Substitutions in an antibody Fv against a Death-on-curing family protein

The target was a Death-on-curing family protein from Gammaproteobacteria.

Target sequence: MDMRKIKMLTIEEVIKIHDDILNNSGGLAGLSLYKSLEAALNRAENYSFYEEVNDLFEIASIYCIAIAQGHLFNDGNKRTAFSVMYNFLEINGYELEAKSKIIVDVMLKVAEKKLTKKELSKWIKENVLTKIIRKQIIQ

Starting Fv, numbered sequentially along each chain: VH: EVQLQQSGPELVKPGASVKISCKASGYNFERYRIHWVKQSHGKSLEWVGYTFLLLDFIGYNQKFKSKATLTLDNSSRTAYMELRSLTSEDSAVYYCVRQPFSIYYGFVGYWGQGTTLTVSS VL: DIKMTQSPSSMYASLGERVTITCKASQGIYKFLSWFQQKPGKSPKTLIYRADQLEDGVPSRFSGSGSGQDYSLTISSLEYEDMGIYYCLQSYSSPPTFGAGTKLELK

This is the structural model for those sequences.
């Protein structure tokens, strides 16, 4: 993996993902919630930077765990965490391919602290496809 | 080949309900959002809401929350929009639109052919 | 809700001319802007996503640009088949909102 090409989601992109999931009208409902989300992302990014995490799938796991376990939302934590992870993989050329029931089970285990960062990273790596064919079609 | 086939035109009386369908083919149905969009007599378009089978996401424009009910049936790969308590203001062409679950693409979609709803007294 | 102001509301142009249509959002939308074309009696067709990315199968004479609040759709050399109504859509903030449309007619 070429570390110089790992794309990170911006806070604005994460806020969009969160808003889409909660079906909130946009705007400032939950401004303190957005600040809490930003803080959780900053913690995950700092961990990745200072621990020198260079594995794309481990970075995806760090974001997912940070959001799912961050106690930010009543109902949306798992959905937001999965969606941030999914989109992080997508912008880096991978599509997560697993059945909905399996995804729900995995995300429940993440929220309950029954999967480690390493175990989640391994599961992600085993369940992604590259998007190279899609790029060729676009040309 | 990706296709979204909508149910045919509807002529209904005020106060009735209608259920419009959008049958998908040619792709992994559970991995894409299905949006619903209203177009009143060739005027500006309005977003009604979306359904997303993966993780059972449903979202509504607040304007339509008391008017519309959005559902999915994965076995038939069909999205549905039910509109209630119809008035002449509900007369429009309604579209379903497929959107990938990817922030990279934003709103990019295949559109259904549209379903014309006419509410007349 | 984010308001999308689209300009002009209608215009005439000749074959081969360069055409530019603009949209202004009431706040920054971080390039979550799409452009659609609708021909009479037809459903809309996506042209541009993420402000400047060309959808598959759309002719290369179409291009998009912009950032922040200000976005444009350009047709480098107008063709007969380009007549219709063009809409922008922001999809950054829920609810997604459309511009009022630009009707493009040939002279």
């Amino acid at each position: 993996m070429d570390m110089r090409k790992i794309k990170m989601l911006t806070i604005e992109e994460v806020i969009k993902i969160h808003d889409d999931i909660l079906n909130n009208s946009g705007g400032l409902a939950g401004l303190s919630l957005y600040k809490s989300l930003e803080a959780a992302l900053n913690r995950a990014e700092n961990y990745s930077f200072y621990e020198e995490v260079n594995d794309l799938f481990e970075i995806a796991s760090i974001y997912c765990i940070a959001i799912a376990q961050g106690h930010l939302f009543n109902d949306g934590n798992k959905r937001t965490a999965f969606s941030v992870m999914y989109n992080f993989l997508e912008i880096n050329g991978y599509e997560l391919e697993a059945k909905s029931k399996i995804i729900v089970d995995v995300m429940l285990k993440v929220a309950e602290k029954k999967l480690t960062k390493k175990e989640l990273s391994k599961w992600i790596k085993e369940n992604v496809l590259t998007k190279i064919i899609r790029k060729q079609i676009i040309q | 080949e990706v296709q979204l086939q909508q149910s045919g035109p509807e002529l209904v009386k005020p106060g009735a309900s209608v259920k419009i369908s959008c049958k998908a083919s040619g792709y992994n149905f559970e991995r894409y959002r299905i949006h619903w969009v209203k177009q009143s007599h060739g005027k500006s378009l309005e977003w009604v809401g979306y359904t997303f089978l993966l993780l059972d996401f449903i979202g509504y424009n607040q304007k339509f929350k008391s008017k519309a009910t959005l559902t999915l049936d994965n076995s038939s790969r069909t999205a549905y929009m039910e509109l209630r308590s119809l008035t002449s203001e509900d007369s429009a062409v309604y579209y379903c639109v497929r959107q990938p679950f990817s922030i990279y693409y934003g709103f990019v979609g295949y559109w259904g052919q549209g379903t014309t709803l006419t509410v007349s007294s | 809700d984010i308001k999308m102001t689209q300009s002009p509301s209608s215009m005439y142009a000749s074959l081969g001319e360069r055409v530019t249509i603009t949209c202004k959002a009431s706040q920054g939308i971080y390039k979550f802007l799409s452009w659609f074309q609708q021909k009479p009696g037809k459903s809309p067709k996506t042209l541009i996503y993420r402000a400047d990315q060309l959808e598959d199968g759309v002719p290369s004479r179409f291009s998009g640009s912009g950032s922040g609040q200000d976005y444009s759709l350009t047709i480098s050399s107008l063709e007969y088949e380009d007549m219709g109504i063009y809409y922008c859509l922001q999809s950054y903030s829920s609810p997604p909102t459309f511009g009022a449309g630009t009707k493009l007619e040939l002279k």

All structures and effects on binding are estimates from a structure prediction model, and none was measured.

Trial 1 changed F to L at VL position 32, in CDR-L1. Predicted binding was much weaker. VL F32 had rested against target E13 and K16, and with leucine the complex could not be modelled reliably. A flat ring may cover the aliphatic stems of these charged residues better than a smaller, branched side chain.

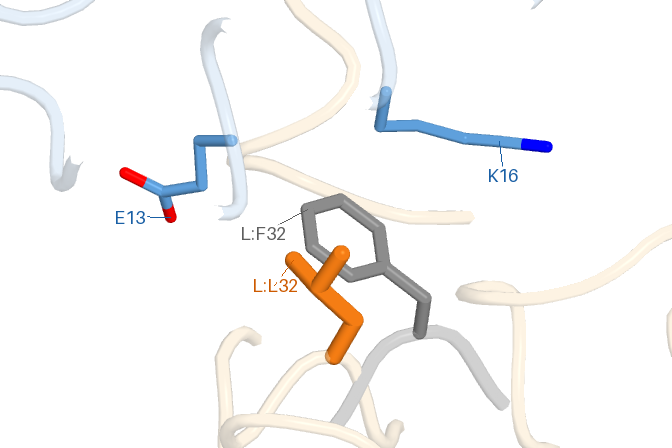
VL F to L at position 32 beside target E13 and K16, with the old side chain gray, the new one orange and target residues blue. Only one of the repeated predictions is pictured each time, with dashes for its possible hydrogen bonds; the text follows the consensus of the predictions, so the two can differ.

Trial 2, S to A at VH position 102 in CDR-H3, was strongly disfavored by the calculation. The serine had hydrogen-bonded to target E90, and the alanine variant had no dependable placement on the target. Since alanine lacks only the hydroxyl, that bond probably helped position the loop.

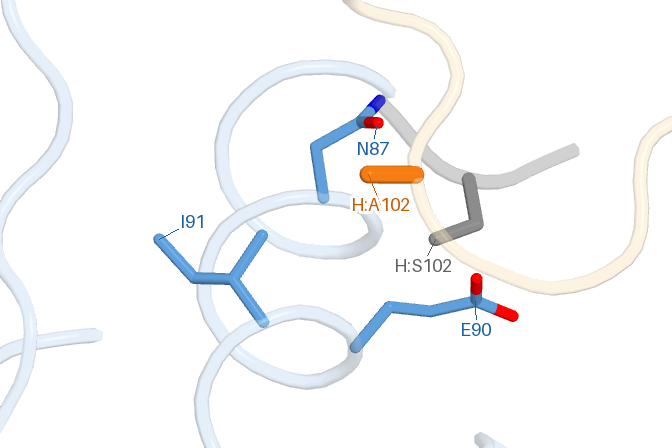
VH S to A at position 102, with target N87, E90 and I91.

In trial 3, Y became V at VH position 105, also in CDR-H3. The predicted effect was negative. The tyrosine had lain against target R134 and hydrogen-bonded to it, whereas valine merely grazed target I137. VH Y104 gained contacts with target E13 and I91, apparently too little to make up for the shorter, nonpolar side chain.

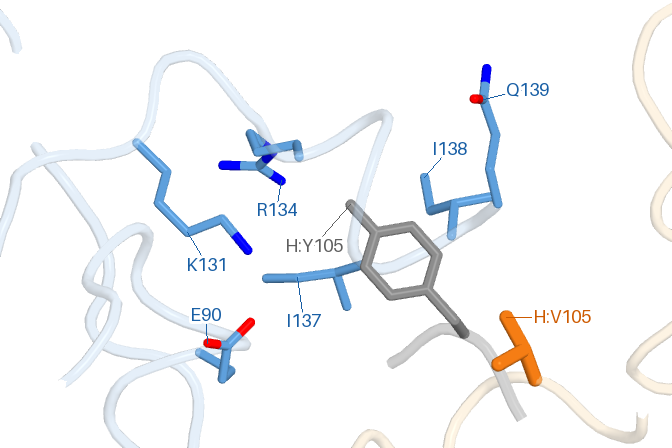
VH Y to V at position 105, with target E90, K131, R134 and I137.

Trial 4 combined L to G at VH position 55, in CDR-H2, with F to I at VH position 101. The modelled interface deteriorated sharply, leaving no trustworthy binding arrangement. VH L55 had touched target F82 and made a backbone hydrogen bond to target R79, while VH F101 had covered target S83 and Y86. Both substitutions took hydrophobic surface away from the same helix, and their effects could not be separated.

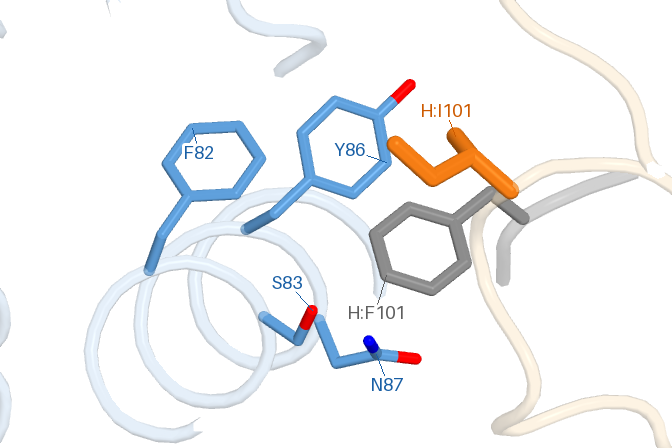
VH F to I at position 101, with target F82, S83, Y86 and N87.

Trial 5 replaced Y with R at VL position 30, in CDR-L1, and predicted binding weakened. Arginine kept the tyrosine's contact with target E12 and added a salt bridge. However, the Fv shifted: VH Y105 lost its packing against target R134, and VL Y92 lost its packing against target E12 and K16. These losses may have outweighed the charge pair and the new contacts of VH Y104.

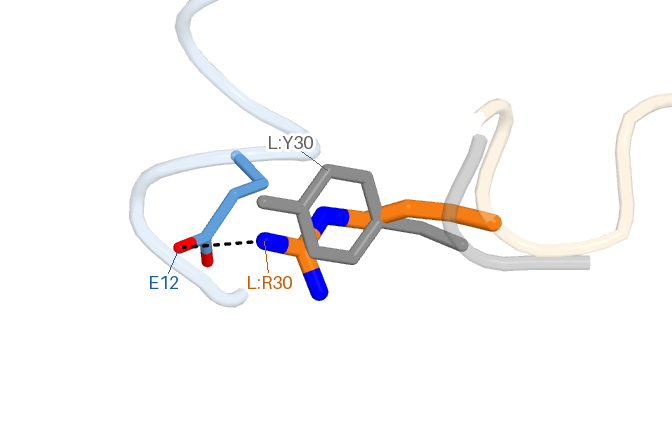
VL Y to R at position 30, next to target E12.

Trial 6 changed F to I at VH position 57, in CDR-H2. The calculation favored it, and it became the running best. Isoleucine touched target I21 and R79 just as phenylalanine had. Elsewhere VH F101 gained contact with target F82, while VH Y105 ceased to lie against target R134. The more compact side chain may have let the neighboring hydrophobic residues settle closer.

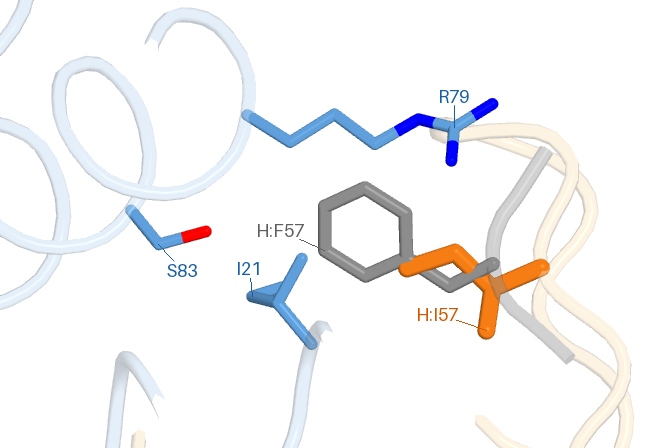
VH F to I at position 57, with target I21, R79 and S83.

Trial 7 paired Y to K at VH position 50, in CDR-H2, with Y to G at VL position 30. The predicted effect was negative relative to the new running best. Lysine retained the hydrogen bond to the backbone of target D20, added a salt bridge to that residue and touched target N23. Glycine gave up the contact with target E12, and VH I103 lost target E13. Either substitution could have been responsible.

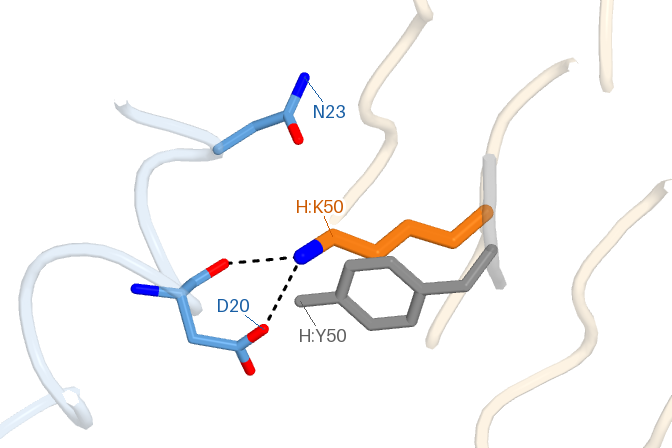
VH Y to K at position 50, with target D20 and N23.

Trial 8 made two CDR-H3 substitutions, I to G at VH position 103 and Y to F at VH position 105. Predicted binding fell far below the running best. VH I103 had nestled among target E13, K16, I17 and N87, with a backbone hydrogen bond to N87, which glycine only brushed. The Fv moved, and the ring at VH 105, previously just within reach of target E90 and K131, now met target E13 and I91. Loss of the isoleucine anchor was a plausible cause, though it was not tested alone.

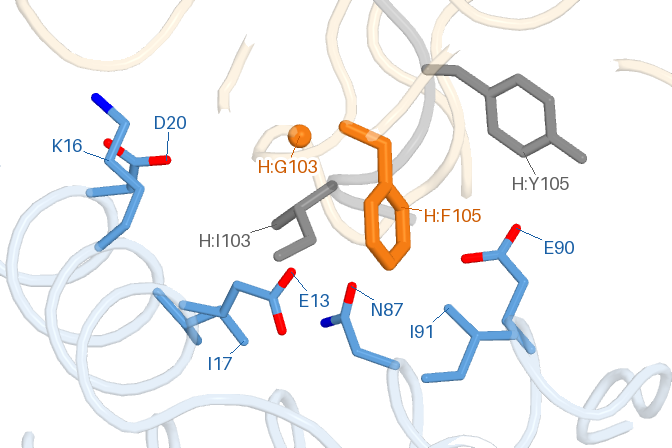
VH I to G at position 103 and Y to F at position 105, with target E13, K16, I17, N87 and I91.

With Y to L at VH position 104 in trial 9, the modelled interface deteriorated. The tyrosine had hydrogen-bonded to target E13 and lain against target E13 and I91. Leucine touched target E13, I17 and N87 but could not supply that bond. Despite gains elsewhere, backbone bonds from VH L54 to target S100 and from VH Y60 to target N23 also disappeared, so the cost may have been spread across the interface.

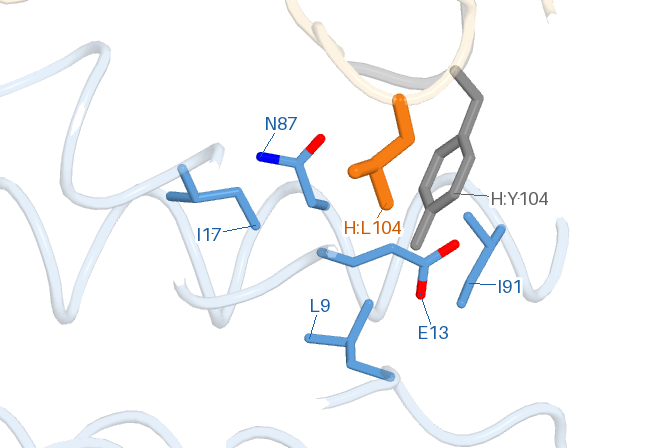
VH Y to L at position 104, with target E13, I17, N87 and I91.

Trial 10, Y to H at VH position 105, was disfavored by the calculation. The tyrosine had only skimmed target E90 and K131, and histidine held no lasting contact. So small a change in contacts did not explain the result well, although valine had also suggested a preference for a larger side chain here.

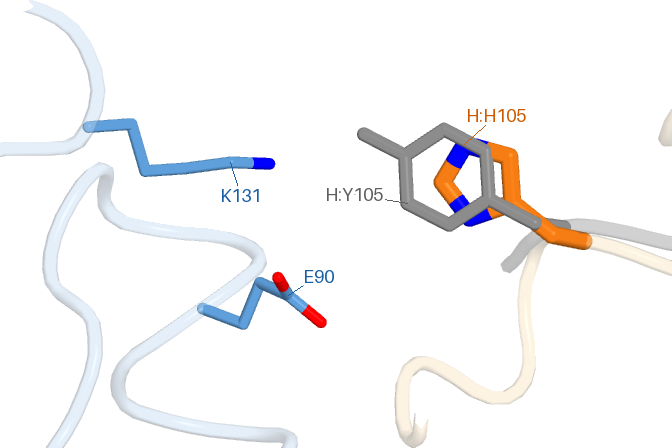
VH Y to H at position 105, with target E90 and K131.

Trial 11 combined R to F at VH position 33, in CDR-H1, with Y to L at VH position 104. Predicted binding was stronger, and both were carried forward in the running best. VH R33, initially in a salt bridge with target D20, had by now only a marginal contact with it, and phenylalanine made no stable target contact. VH L104 again gave up the hydrogen bond to target E13, but this time lay against target E13, I17 and I91. VH Y50 gained contact with target N23, and VH S102 hydrogen-bonded to target E90. Because leucine alone had been disfavored, VH F33 evidently made the difference, perhaps by reshaping the neighboring loops. It was never tried without the leucine.

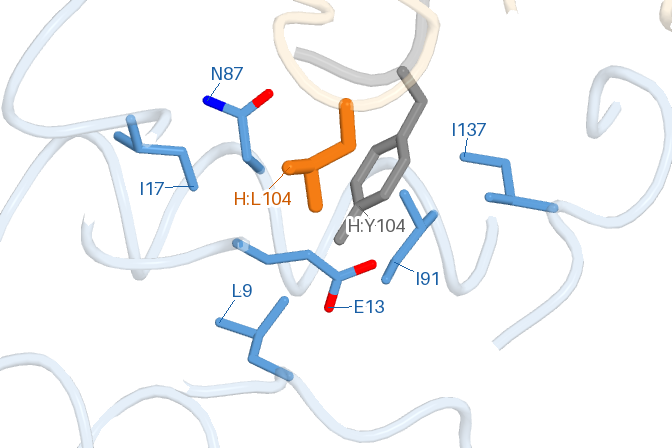
VH Y to L at position 104, with target L9, E13, I17, N87 and I91.

Trial 12 changed V to L at VH position 108, in CDR-H3. Predicted binding was essentially unchanged, and the running best stood. Leucine lay against target R134, which valine had scarcely reached, but nonpolar contact with this flexible, charged residue seemed to add little.

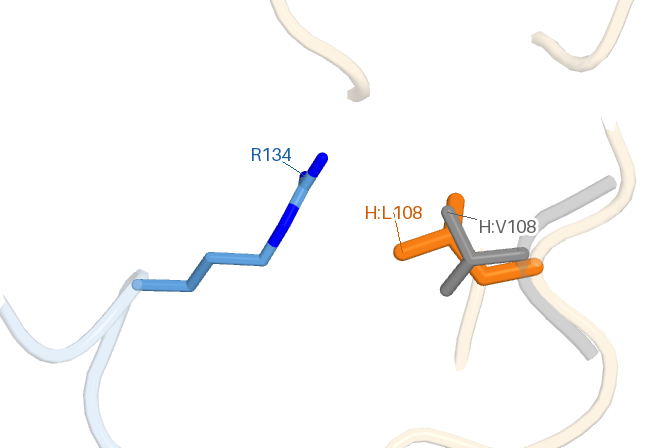
VH V to L at position 108, next to target R134.

Trial 13 joined L to F at VH position 55 with L to V at VH position 104. The predicted effect was about neutral, and neither was kept. VH 55 traded target F82 for I21 and R79, with a backbone hydrogen bond to R79. VH 104 kept target I17 and I91 but exchanged E13 for N87, also gaining a backbone bond. These changes, and a reshuffling of bonds to target N23, appeared to balance out.

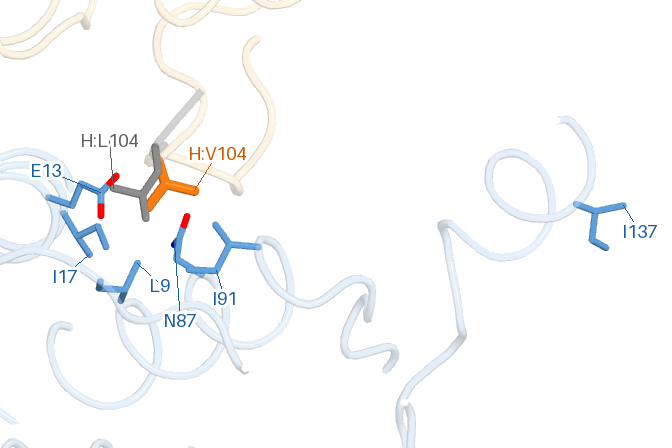
VH L to V at position 104, with target E13, I17, N87 and I91.

In trial 14, Y to F at VL position 92 in CDR-L3 left the modelled interface about as good as before and was not adopted. Both residues hydrogen-bonded to target K16 through their backbone, which probably made the hydroxyl dispensable.

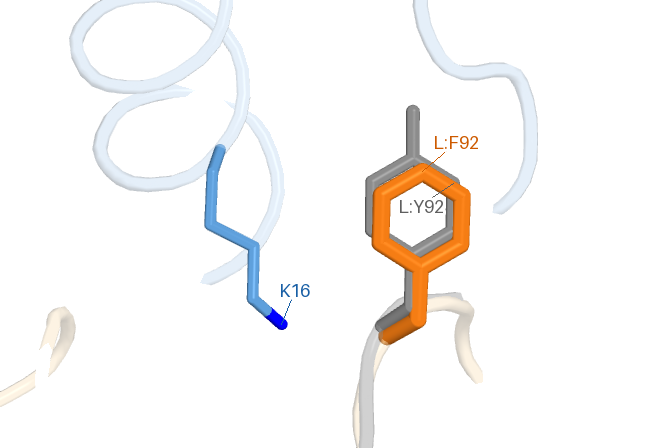
VL Y to F at position 92, next to target K16.

The best design overall came from trial 11 and carried R to F at position 33, F to I at position 57 and Y to L at position 104, all in VH. Its interface was modelled with confidence, and its predicted binding was far stronger than that of the starting Fv.

Final sequence: VH: EVQLQQSGPELVKPGASVKISCKASGYNFERYFIHWVKQSHGKSLEWVGYTFLLLDIIGYNQKFKSKATLTLDNSSRTAYMELRSLTSEDSAVYYCVRQPFSILYGFVGYWGQGTTLTVSS VL: DIKMTQSPSSMYASLGERVTITCKASQGIYKFLSWFQQKPGKSPKTLIYRADQLEDGVPSRFSGSGSGQDYSLTISSLEYEDMGIYYCLQSYSSPPTFGAGTKLELK

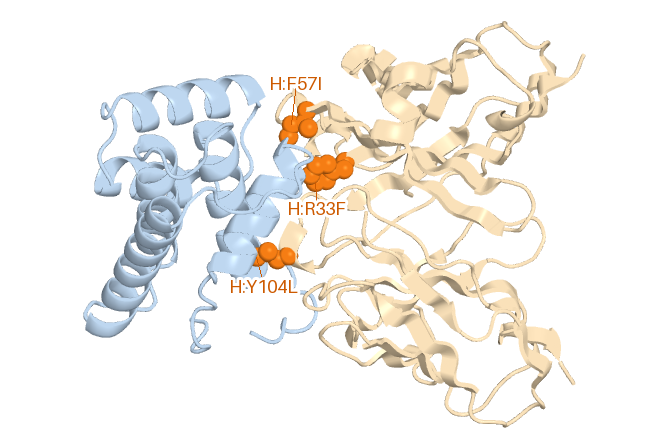
The final complex, with the target pale blue, the Fv pale orange and side chains that differ from the start as orange spheres.

The predictions favor a hydrophobic CDR-H3 lying across the target's helices: an aromatic VH F101 on target F82, S83 and Y86, and an aliphatic VH I103 on target K16, I17 and D20, although neither position was varied alone. They favor a hydroxyl at VH 102 for target E90, tyrosine at VH 105 near target I91, R134 and I137, and leucine at VH 104 against target I17 and I91 when accompanied by VH F33. Around this core, they favor isoleucine at VH 57 for target I21, a hydrophobic residue at VH 55, and a ring at VL 32 for target K16. In the final model, VH R31 and Y50 added hydrogen bonds to the target backbone, and VL E55 paired with target R134.

The calculations argue against shrinking VL F32 or VH Y105, removing the hydroxyl of VH S102, and introducing glycine at hydrophobic contacts. Neither design that added a salt bridge to target E12 or D20 was favored, so a new charge pair is not expected to be enough when packing is lost elsewhere.